# Reading the side chains of an Fv designed against a bacterial addiction module antidote protein

One target tyrosine lies where the antibody's heavy and light chains both reach it. It sits on a helical, largely acidic face of a bacterial addiction module antidote protein, near a basic loop. The structures and binding outcomes below are computational estimates, and none has been measured.

Target: MSKKVKAAASWNMQERLYEDLRDPSYAAAYVNDALLEGDEVVFKTAVADVIRARGVGKVAEAAGINRVTIFKTLKPETRTSFTTYHSLLTACGIDFATRPMKPRPRSRSAHK

Starting Fv: VH: EVQLVESGGGLIQPGGSLRLSCAASGLYLEIYHMSWVRQAPGKGLEWVSVLSSDGKTNYAGSVKGRFTISRDNSKNTLYLQMNSLRAEDTAVYYCARLNLFVGLSVWGQGTTVTVSS VL: DIQMTQSPSSLSASVGDRVTITCRASQSKFYILNWYQQKPGKAPKLLIYAADKLYSGVPSRFSGSGSGTDFTLTISSLQPEDFATYYCQQGPGLKGITFGPGTKVDIK

Modelled complex:
């Protein structure tokens, strides 16, 4: 089959994700889950997905960052400041918040 | 290290009730989405229910209205309350951590529920 | 509801063989396609997420591919520990999950 048909199928899969990510609660959970993996590349991928779902142009306007800079910033190899992530996520309607850790359930120590 | 341990399975008659528990160690249940997945003898995997970290729930159509997923954060334990049990509910029940980015990444060992006259 | 099929339902193969398992969804559009391995008496293990991404700790002989409604899990050189049942899965998780019926890989 043609290259065009394969590209359309791939786009349809991503569009399904983007439909869900347009729900703010789902988008926040998705970004949080990526953050919990502890890998910046994973986190960037999730942020990029949310930005694409919302619309790169809309996010660019809301964040005050041009479109080209957004794409550069989200490349895996680019160093990205916390301020930039905060601006991009805020533009997507996602808050950053912290909470105290609860005491962990204890692991049994080896004792023999 | 990270461990999910299910319990509460057993033999029950049709129409009965049973509560499954999933005790977590090495992770805080409340920061993750959690899911129950079951497997009938000799059959494939079937999703049962999910509890999101913010407390929202969803159920497979086959169990909706009969099963209730919940958690107790102080005990770091997930529950599945199963009411109006049927023979087709006979399965091994697994709890699993759901991550929306990677999937069902951590699984318990399972607990067996047998619904039989 | 989305229906999933897997092909073949079972296969026999030798150590060193290239093994290919196919998963098909009844609807043309979904964005999460994962693969799990399950050995007898044990819980499933996540192998592949997002159709083609290898989960942490999974050997590189496993790979995923596909788009649209057709997806493939490949084991490039089957090892003794790879005899298991393999399940595909789709769905966003919070809105529901669908598993394929499984493909059993047996020793020849």
């Amino acid at each position: 089959m043609s290259k065009k048909v394969k590209a359309a199928a791939s786009w349809n899969m991503q569009e399904r994700l983007y439909e869900d990510l347009r729900d703010p609660s789902y988008a926040a959970a998705y970004v949080n889950d990526a953050l919990l993996e502890g890998d910046e590349v994973v986190f960037k991928t999730a942020v990029a997905d949310v930005i694409r779902a919302r619309g790169v142009g809309k996010v660019a306007e809301a964040a005050g960052i041009n479109r080209v800079t957004i794409f550069k910033t989200l490349k895996p190899e680019t160093r990205t400041s916390f301020t930039t992530y905060h601006s991009l996520l805020t533009a997507c309607g996602i808050d950053f918040a912290t909470r105290p850790m609860k005491p962990r359930p204890r692991s049994r120590s080896a004792h023999k | 290290e990270v461990q999910l341990v299910e319990s509460g399975g057993g033999l029950i008659q049709p129409g009965g009730s049973l509560r499954l528990s999933c005790a977590a160690s090495g992770l805080y249940l409340e920061i993750y989405h959690m899911s129950w997945v079951r497997q009938a003898p000799g059959k494939g995997l079937e999703w049962v229910s999910v509890l999101s970290s913010d407390g929202k729930t969803n159920y497979a159509g086959s169990v909706k209205g009969r099963f209730t997923i919940s958690r107790d954060n102080s005990k770091n334990t997930l529950y599945l309350q199963m009411n109006s049990l049927r023979a087709e509910d006979t399965a091994v029940y697994y709890c699993a951590r759901l991550n929306l980015f990677v999937g069902l990444s951590v699984w318990g060992q399972g607990t067996t529920v047998t619904v039989s006259s | 509801d989305i229906q999933m099929t897997q092909s073949p339902s079972s296969l026999s193969a030798s150590v060193g063989d290239r093994v290919t398992i196919t998963c098909r969804a009844s609807q043309s559009k979904f964005y999460i396609l994962n693969w799990y391995q399950q050995k007898p008496g044990k819980a499933p293990k996540l192998l592949i997420y997002a159709a083609d991404k290898l989960y942490s700790g999974v050997p590189s002989r496993f790979s995923g591919s596909g788009s649209g409604t057709d997806f493939t899990l490949t084991i490039s050189s089957l090892q003794p520990e790879d005899f298991a049942t393999y399940y595909c899965q789709q769905g966003p998780g919070l809105k529901g999950i669908t598993f394929g019926p499984g493909t059993k890989v047996d020793i020849k």

Numbering is sequential along each chain. Antibody residues are marked heavy or light, and all others belong to the target.

## 1. Heavy p.Tyr28Ser

Heavy Tyr28, in CDR-H1, lies along Met101 to Arg104 and hydrogen bonds to the backbone of Lys102 and Arg104. Serine is predicted to be tolerated, with no clear gain, so the start remains the running best. It touches only Lys102, while heavy Ser25 picks up Pro105. The ring seems dispensable.

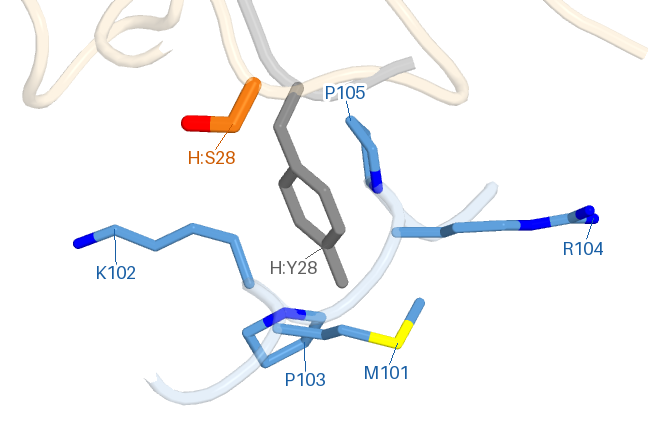
Heavy p.Tyr28Ser beside Met101 to Pro105, with the old side chain gray, the new one orange and target residues blue. Here and below, any dashes link polar atoms that lie close in one sampled model; the text goes by what most predictions agree on, which may be fewer bonds.

## 2. Heavy p.Ile31Arg / light p.Tyr31Leu

Heavy Ile31 rests on Arg99. Light Tyr31, in CDR-L1, covers Met13, Arg16, Leu17 and Asp20 and hydrogen bonds to Asp20 and Tyr26. The pair is predicted to impair binding and is dropped. No reliable bound arrangement emerges, so charge repulsion at Arg99 and loss of the tyrosine's bonds are only possibilities.

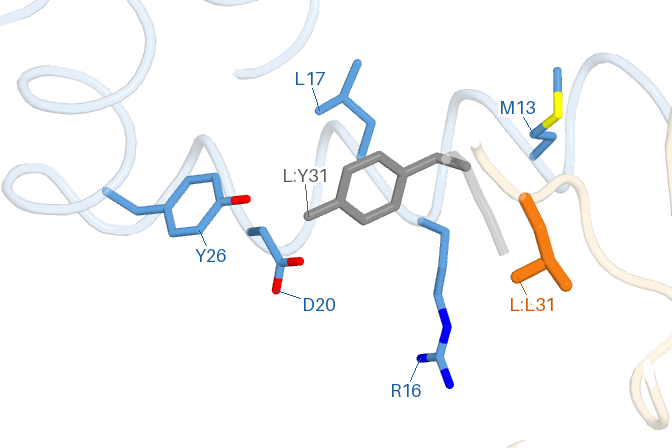
Light p.Tyr31Leu, overlaid on the earlier pose, with Met13, Arg16, Leu17, Asp20 and Tyr26.

## 3. Heavy p.Tyr28Thr

Threonine replaces the tyrosine lying along Met101 to Arg104. The variant is about level by the score and is not kept. Heavy Thr28 touches Lys102 and bonds to its backbone, again suggesting that a small polar residue suffices.

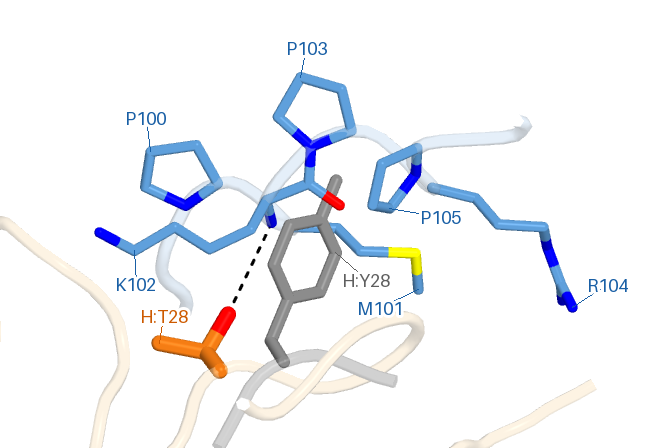
Heavy p.Tyr28Thr beside Pro100 to Pro105.

## 4. Light p.Pro92Arg

Light Pro92, in CDR-L3, makes a backbone hydrogen bond to Tyr26. With arginine, the design is a far better predicted binder and becomes the running best. Light Arg92 forms salt bridges with Glu19 and Asp20. It also lies against the like-charged Arg16, but pairing with the acids apparently outweighs that cost.

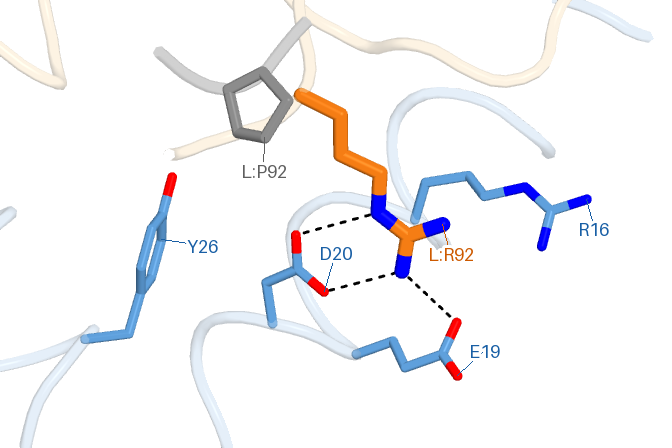
Light p.Pro92Arg with Arg16, Glu19, Asp20 and Tyr26.

## 5. Light p.Phe30Tyr / p.Tyr31Met

In the running best, light Phe30 touches Met13, while light Tyr31 covers Arg16, Leu17 and Asp20 and bonds to Asp20 and Tyr26. Together the changes are expected to reduce affinity sharply, and both are discarded. Light Tyr30 makes no stable contact, light Met31 reaches only Met13, and light Arg92 loses Arg16 and Glu19. The patch seems to loosen, though neither change can be blamed alone.

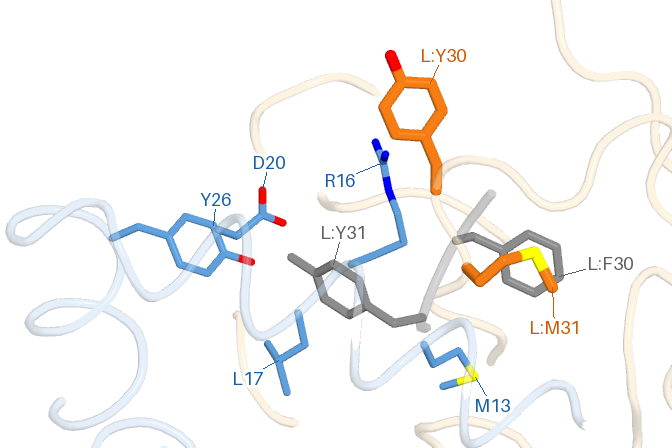
Light p.Phe30Tyr / p.Tyr31Met with Met13, Arg16, Leu17, Asp20 and Tyr26.

## 6. Heavy p.Asn99Leu

Heavy Asn99, in CDR-H3, sits against Asp33 and hydrogen bonds to its backbone and to Glu37. Leucine is inferior by the score and is not adopted. It still touches Asp33 but makes neither bond, and heavy Phe101 loses Ala34. Similar size probably cannot substitute for an amide among these acids.

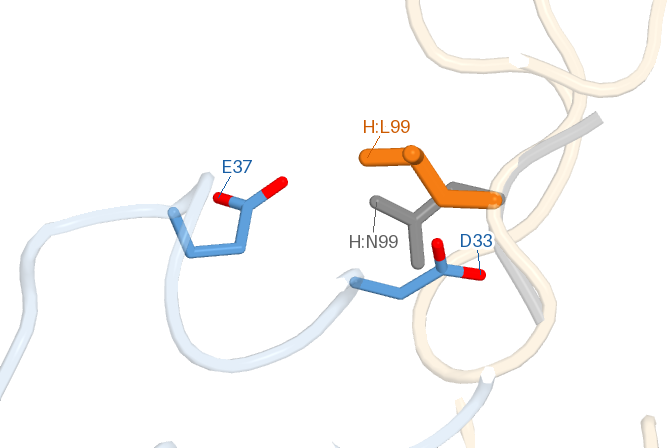
Heavy p.Asn99Leu with Asp33 and Glu37.

## 7. Heavy p.Tyr28Asn / p.Phe101Leu

Heavy Tyr28 now runs along Arg99 to Lys102, bonding to the Pro100 backbone. Heavy Phe101, in CDR-H3, occupies a hydrophobic patch of Tyr30, Ala34, Val42, Thr45 and Ala46. This combination is predicted to be advantageous and becomes the running best.

Heavy Asn28 touches Lys102, and heavy Leu101 retains Tyr30, Val42 and Thr45. Elsewhere, heavy Val102 gains Val42, light Lys53 gains Thr45 and light Tyr31 regains Met13. Smaller side chains may let their neighbors settle closer, but the credit belongs to the pair.

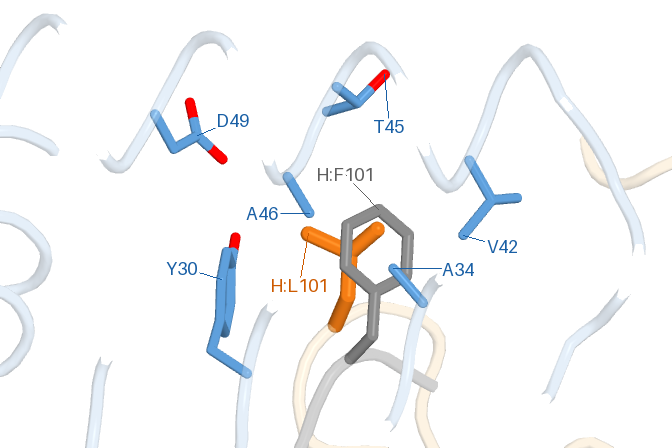
Heavy p.Phe101Leu with Tyr30, Ala34, Val42, Thr45, Ala46 and Asp49.

## 8. Heavy p.His33Lys

Heavy His33, in CDR-H1, hydrogen bonds to Asp33. Lysine is predicted to improve binding and is carried forward into a new running best. It lies against Asp33 and forms a salt bridge. A dependable positive charge likely suits this acid better than a mostly neutral histidine does.

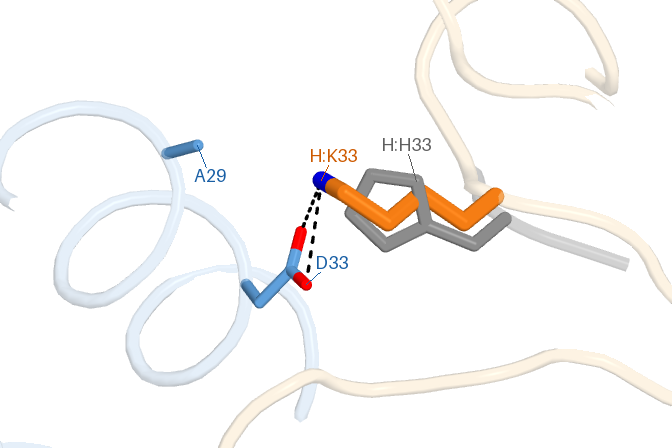
Heavy p.His33Lys with Ala29 and Asp33.

## 9. Light p.Tyr31Leu

This time the tyrosine bonded to Asp20 and Tyr26 is replaced on its own. The result is a poorer predicted binder, so tyrosine stays. Leucine only grazes Met13, and light Arg92 loses Glu19, although light Lys95 pairs with Asp20. Leaving Arg16 and Leu17 uncovered and the polar partners unbonded plausibly explains the decline.

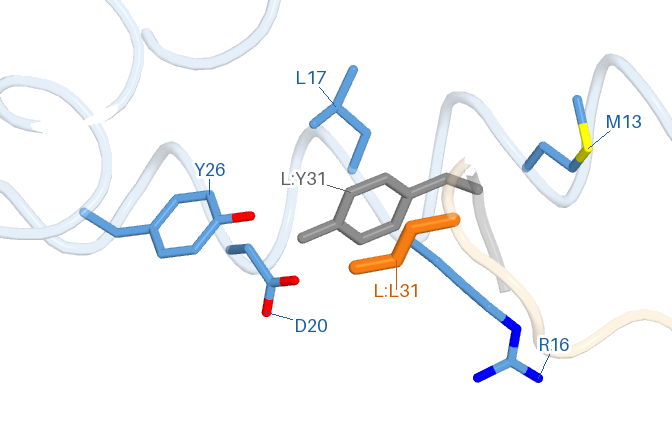
Light p.Tyr31Leu with Met13, Arg16, Leu17, Asp20 and Tyr26.

## 10. Heavy p.Val102Leu

Heavy Val102, in CDR-H3, contacts Val42. The longer leucine is predicted to be tolerated, leaving the running best unchanged. It reaches Glu37 as well, but heavy Asn99 loses its bond to that residue, so the effects may cancel.

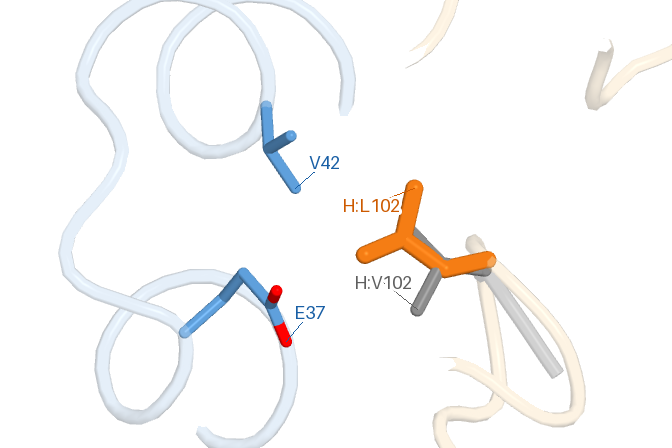
Heavy p.Val102Leu with Glu37 and Val42.

## 11. Light p.Ser56Ile

Light Ser56, in CDR-L2, only brushes Asp39. Isoleucine is expected to leave affinity about the same and is not retained. It is just as peripheral, which probably explains the indifference. The salt bridge from heavy Glu30 to Arg99 disappears without evident cost.

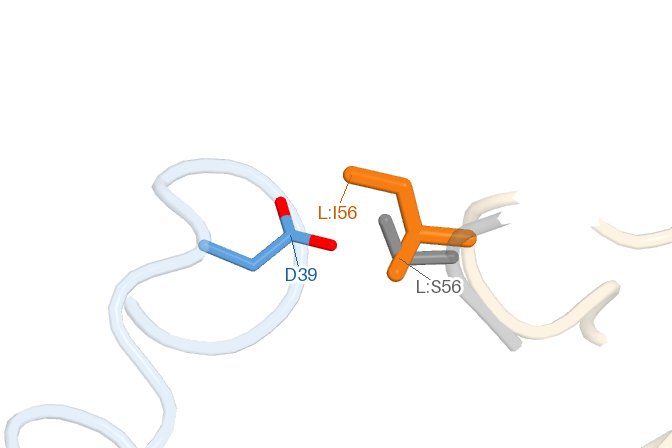
Light p.Ser56Ile with Asp39.

## 12. Light p.Tyr31Thr

Threonine replaces the ring that covers Arg16 and Leu17 and bonds to Asp20 and Tyr26. By the score, this variant is neither superior nor inferior, and the running best stands. Light Thr31 keeps Arg16 and Leu17 but neither hydrogen bond, while light Phe71 loses Met13. Those bonds are apparently not essential, and a small polar residue can serve.

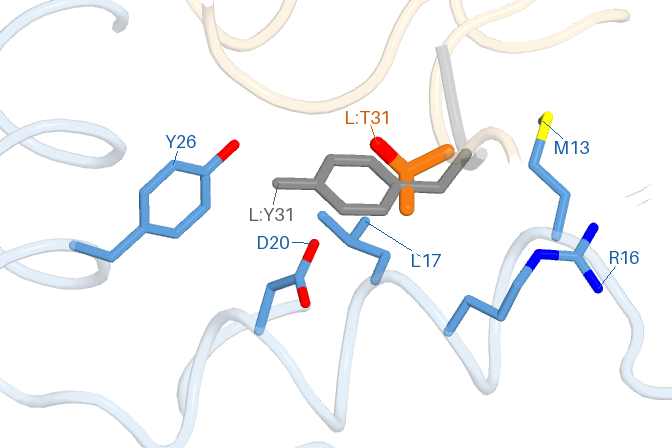
Light p.Tyr31Thr with Met13, Arg16, Leu17, Asp20 and Tyr26.

## 13. Heavy p.Tyr32Gly / light p.Tyr31Lys

Heavy Tyr32, in CDR-H1, rests on Leu36, and light Tyr31 spans Arg16, Leu17, Asp20 and Tyr26. Changing both is predicted to be severely damaging, and neither change is kept. Glycine gives up Leu36 and scarcely reaches Asp33, while lysine keeps Arg16 and Leu17 without the hydrogen bonds. Heavy Lys33 no longer lies against Asp33, and light Arg92 loses Glu19. A looser CDR-H1 or an extra positive charge beside Arg16 could each contribute.

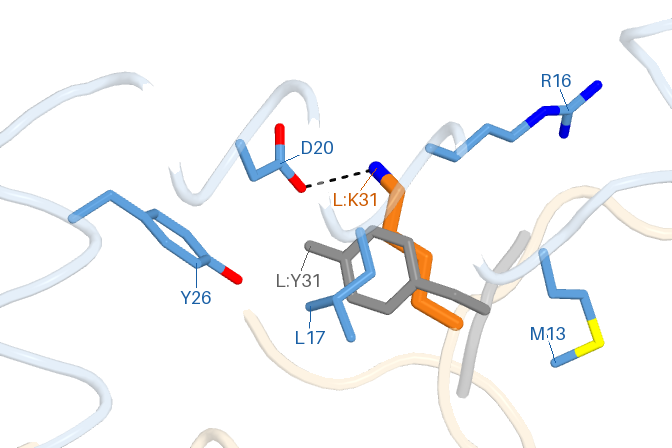
Light p.Tyr31Lys with Met13, Arg16, Leu17, Asp20 and Tyr26.

## 14. Heavy p.Leu100Ser

Heavy Leu100, in CDR-H3, nestles among Tyr26, Ala29, Tyr30 and Asp33, and its backbone bonds to Asp33. Serine is far inferior by the score, so leucine remains. Serine keeps the backbone bond and adds another to Asp33, but the nonpolar packing vanishes. Heavy Asn28 and Asn73 also lose Lys102. The leucine looks like a hydrophobic anchor that an extra hydrogen bond cannot replace.

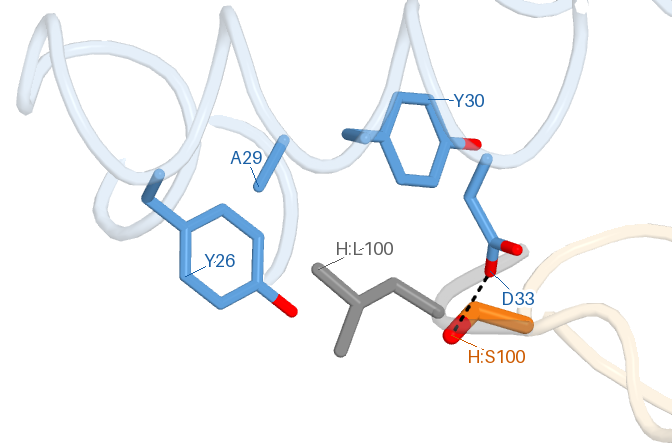
Heavy p.Leu100Ser with Tyr26, Ala29, Tyr30 and Asp33.

## 15. Light p.Tyr31Phe

This change removes just the hydroxyl from the tyrosine bonded to Asp20 and Tyr26. It is expected to reduce affinity and is not kept. Phenylalanine covers Met13, Arg16, Leu17 and Asp20 without hydrogen bonding, and heavy Ser105 loses its bond to Glu37. Since threonine manages without those same tyrosine bonds, the trouble may be a wholly nonpolar side chain facing polar partners.

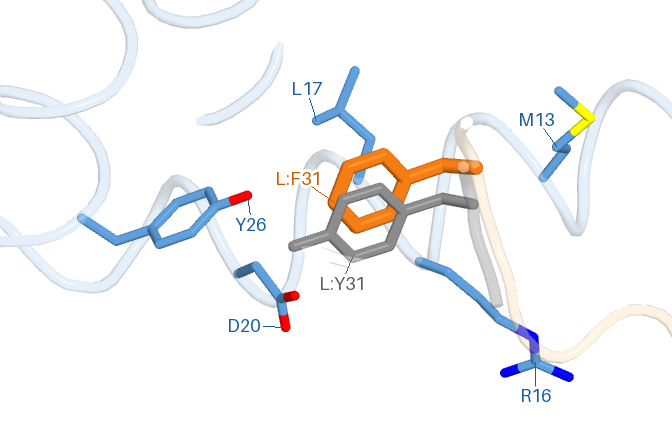
Light p.Tyr31Phe with Met13, Arg16, Leu17, Asp20 and Tyr26.

## The best design and what this target wants

The overall best is variant 8, carrying heavy p.Tyr28Asn / p.His33Lys / p.Phe101Leu and light p.Pro92Arg. It is a far better predicted binder than the start, with a confidently modelled interface.

Final Fv: VH: EVQLVESGGGLIQPGGSLRLSCAASGLNLEIYKMSWVRQAPGKGLEWVSVLSSDGKTNYAGSVKGRFTISRDNSKNTLYLQMNSLRAEDTAVYYCARLNLLVGLSVWGQGTTVTVSS VL: DIQMTQSPSSLSASVGDRVTITCRASQSKFYILNWYQQKPGKAPKLLIYAADKLYSGVPSRFSGSGSGTDFTLTISSLQPEDFATYYCQQGRGLKGITFGPGTKVDIK

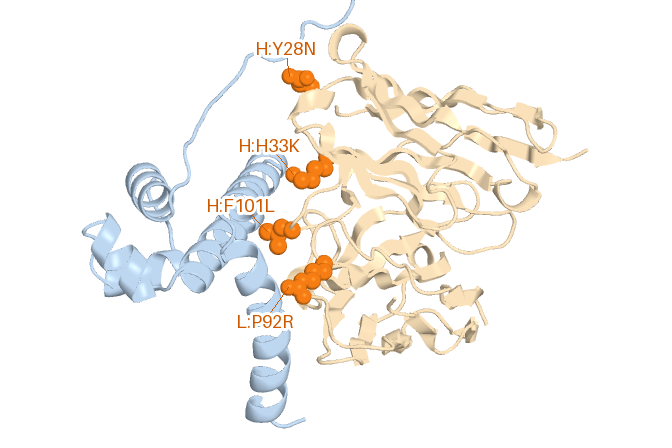
The final complex, with the target pale blue, the Fv pale orange and side chains that differ from the start as orange spheres.

The predictions favor a hydrophobic center flanked by positive charges that meet the target's acids. At the center, they favor leucine at heavy 100, against Tyr26, Ala29 and Tyr30, and a nonpolar residue at heavy 101, over Tyr30, Val42 and Thr45. The flanking charges are arginine at light 92, for Glu19 and Asp20, and lysine at heavy 33, for Asp33.

Asparagine at heavy 99 supplies hydrogen bonds to Asp33 and Glu37. Light 31 does best with tyrosine or threonine against Arg16 and Leu17. Heavy 28 accepts small polar residues, while heavy 102 and light 56 tolerate the larger aliphatic ones tried.

The predictions argue against a small polar residue at heavy 100, leucine at heavy 99, and leucine or phenylalanine at light 31. Removing the heavy Tyr32 ring or placing arginine at heavy 31 also deserves caution, although each is tested only alongside another change.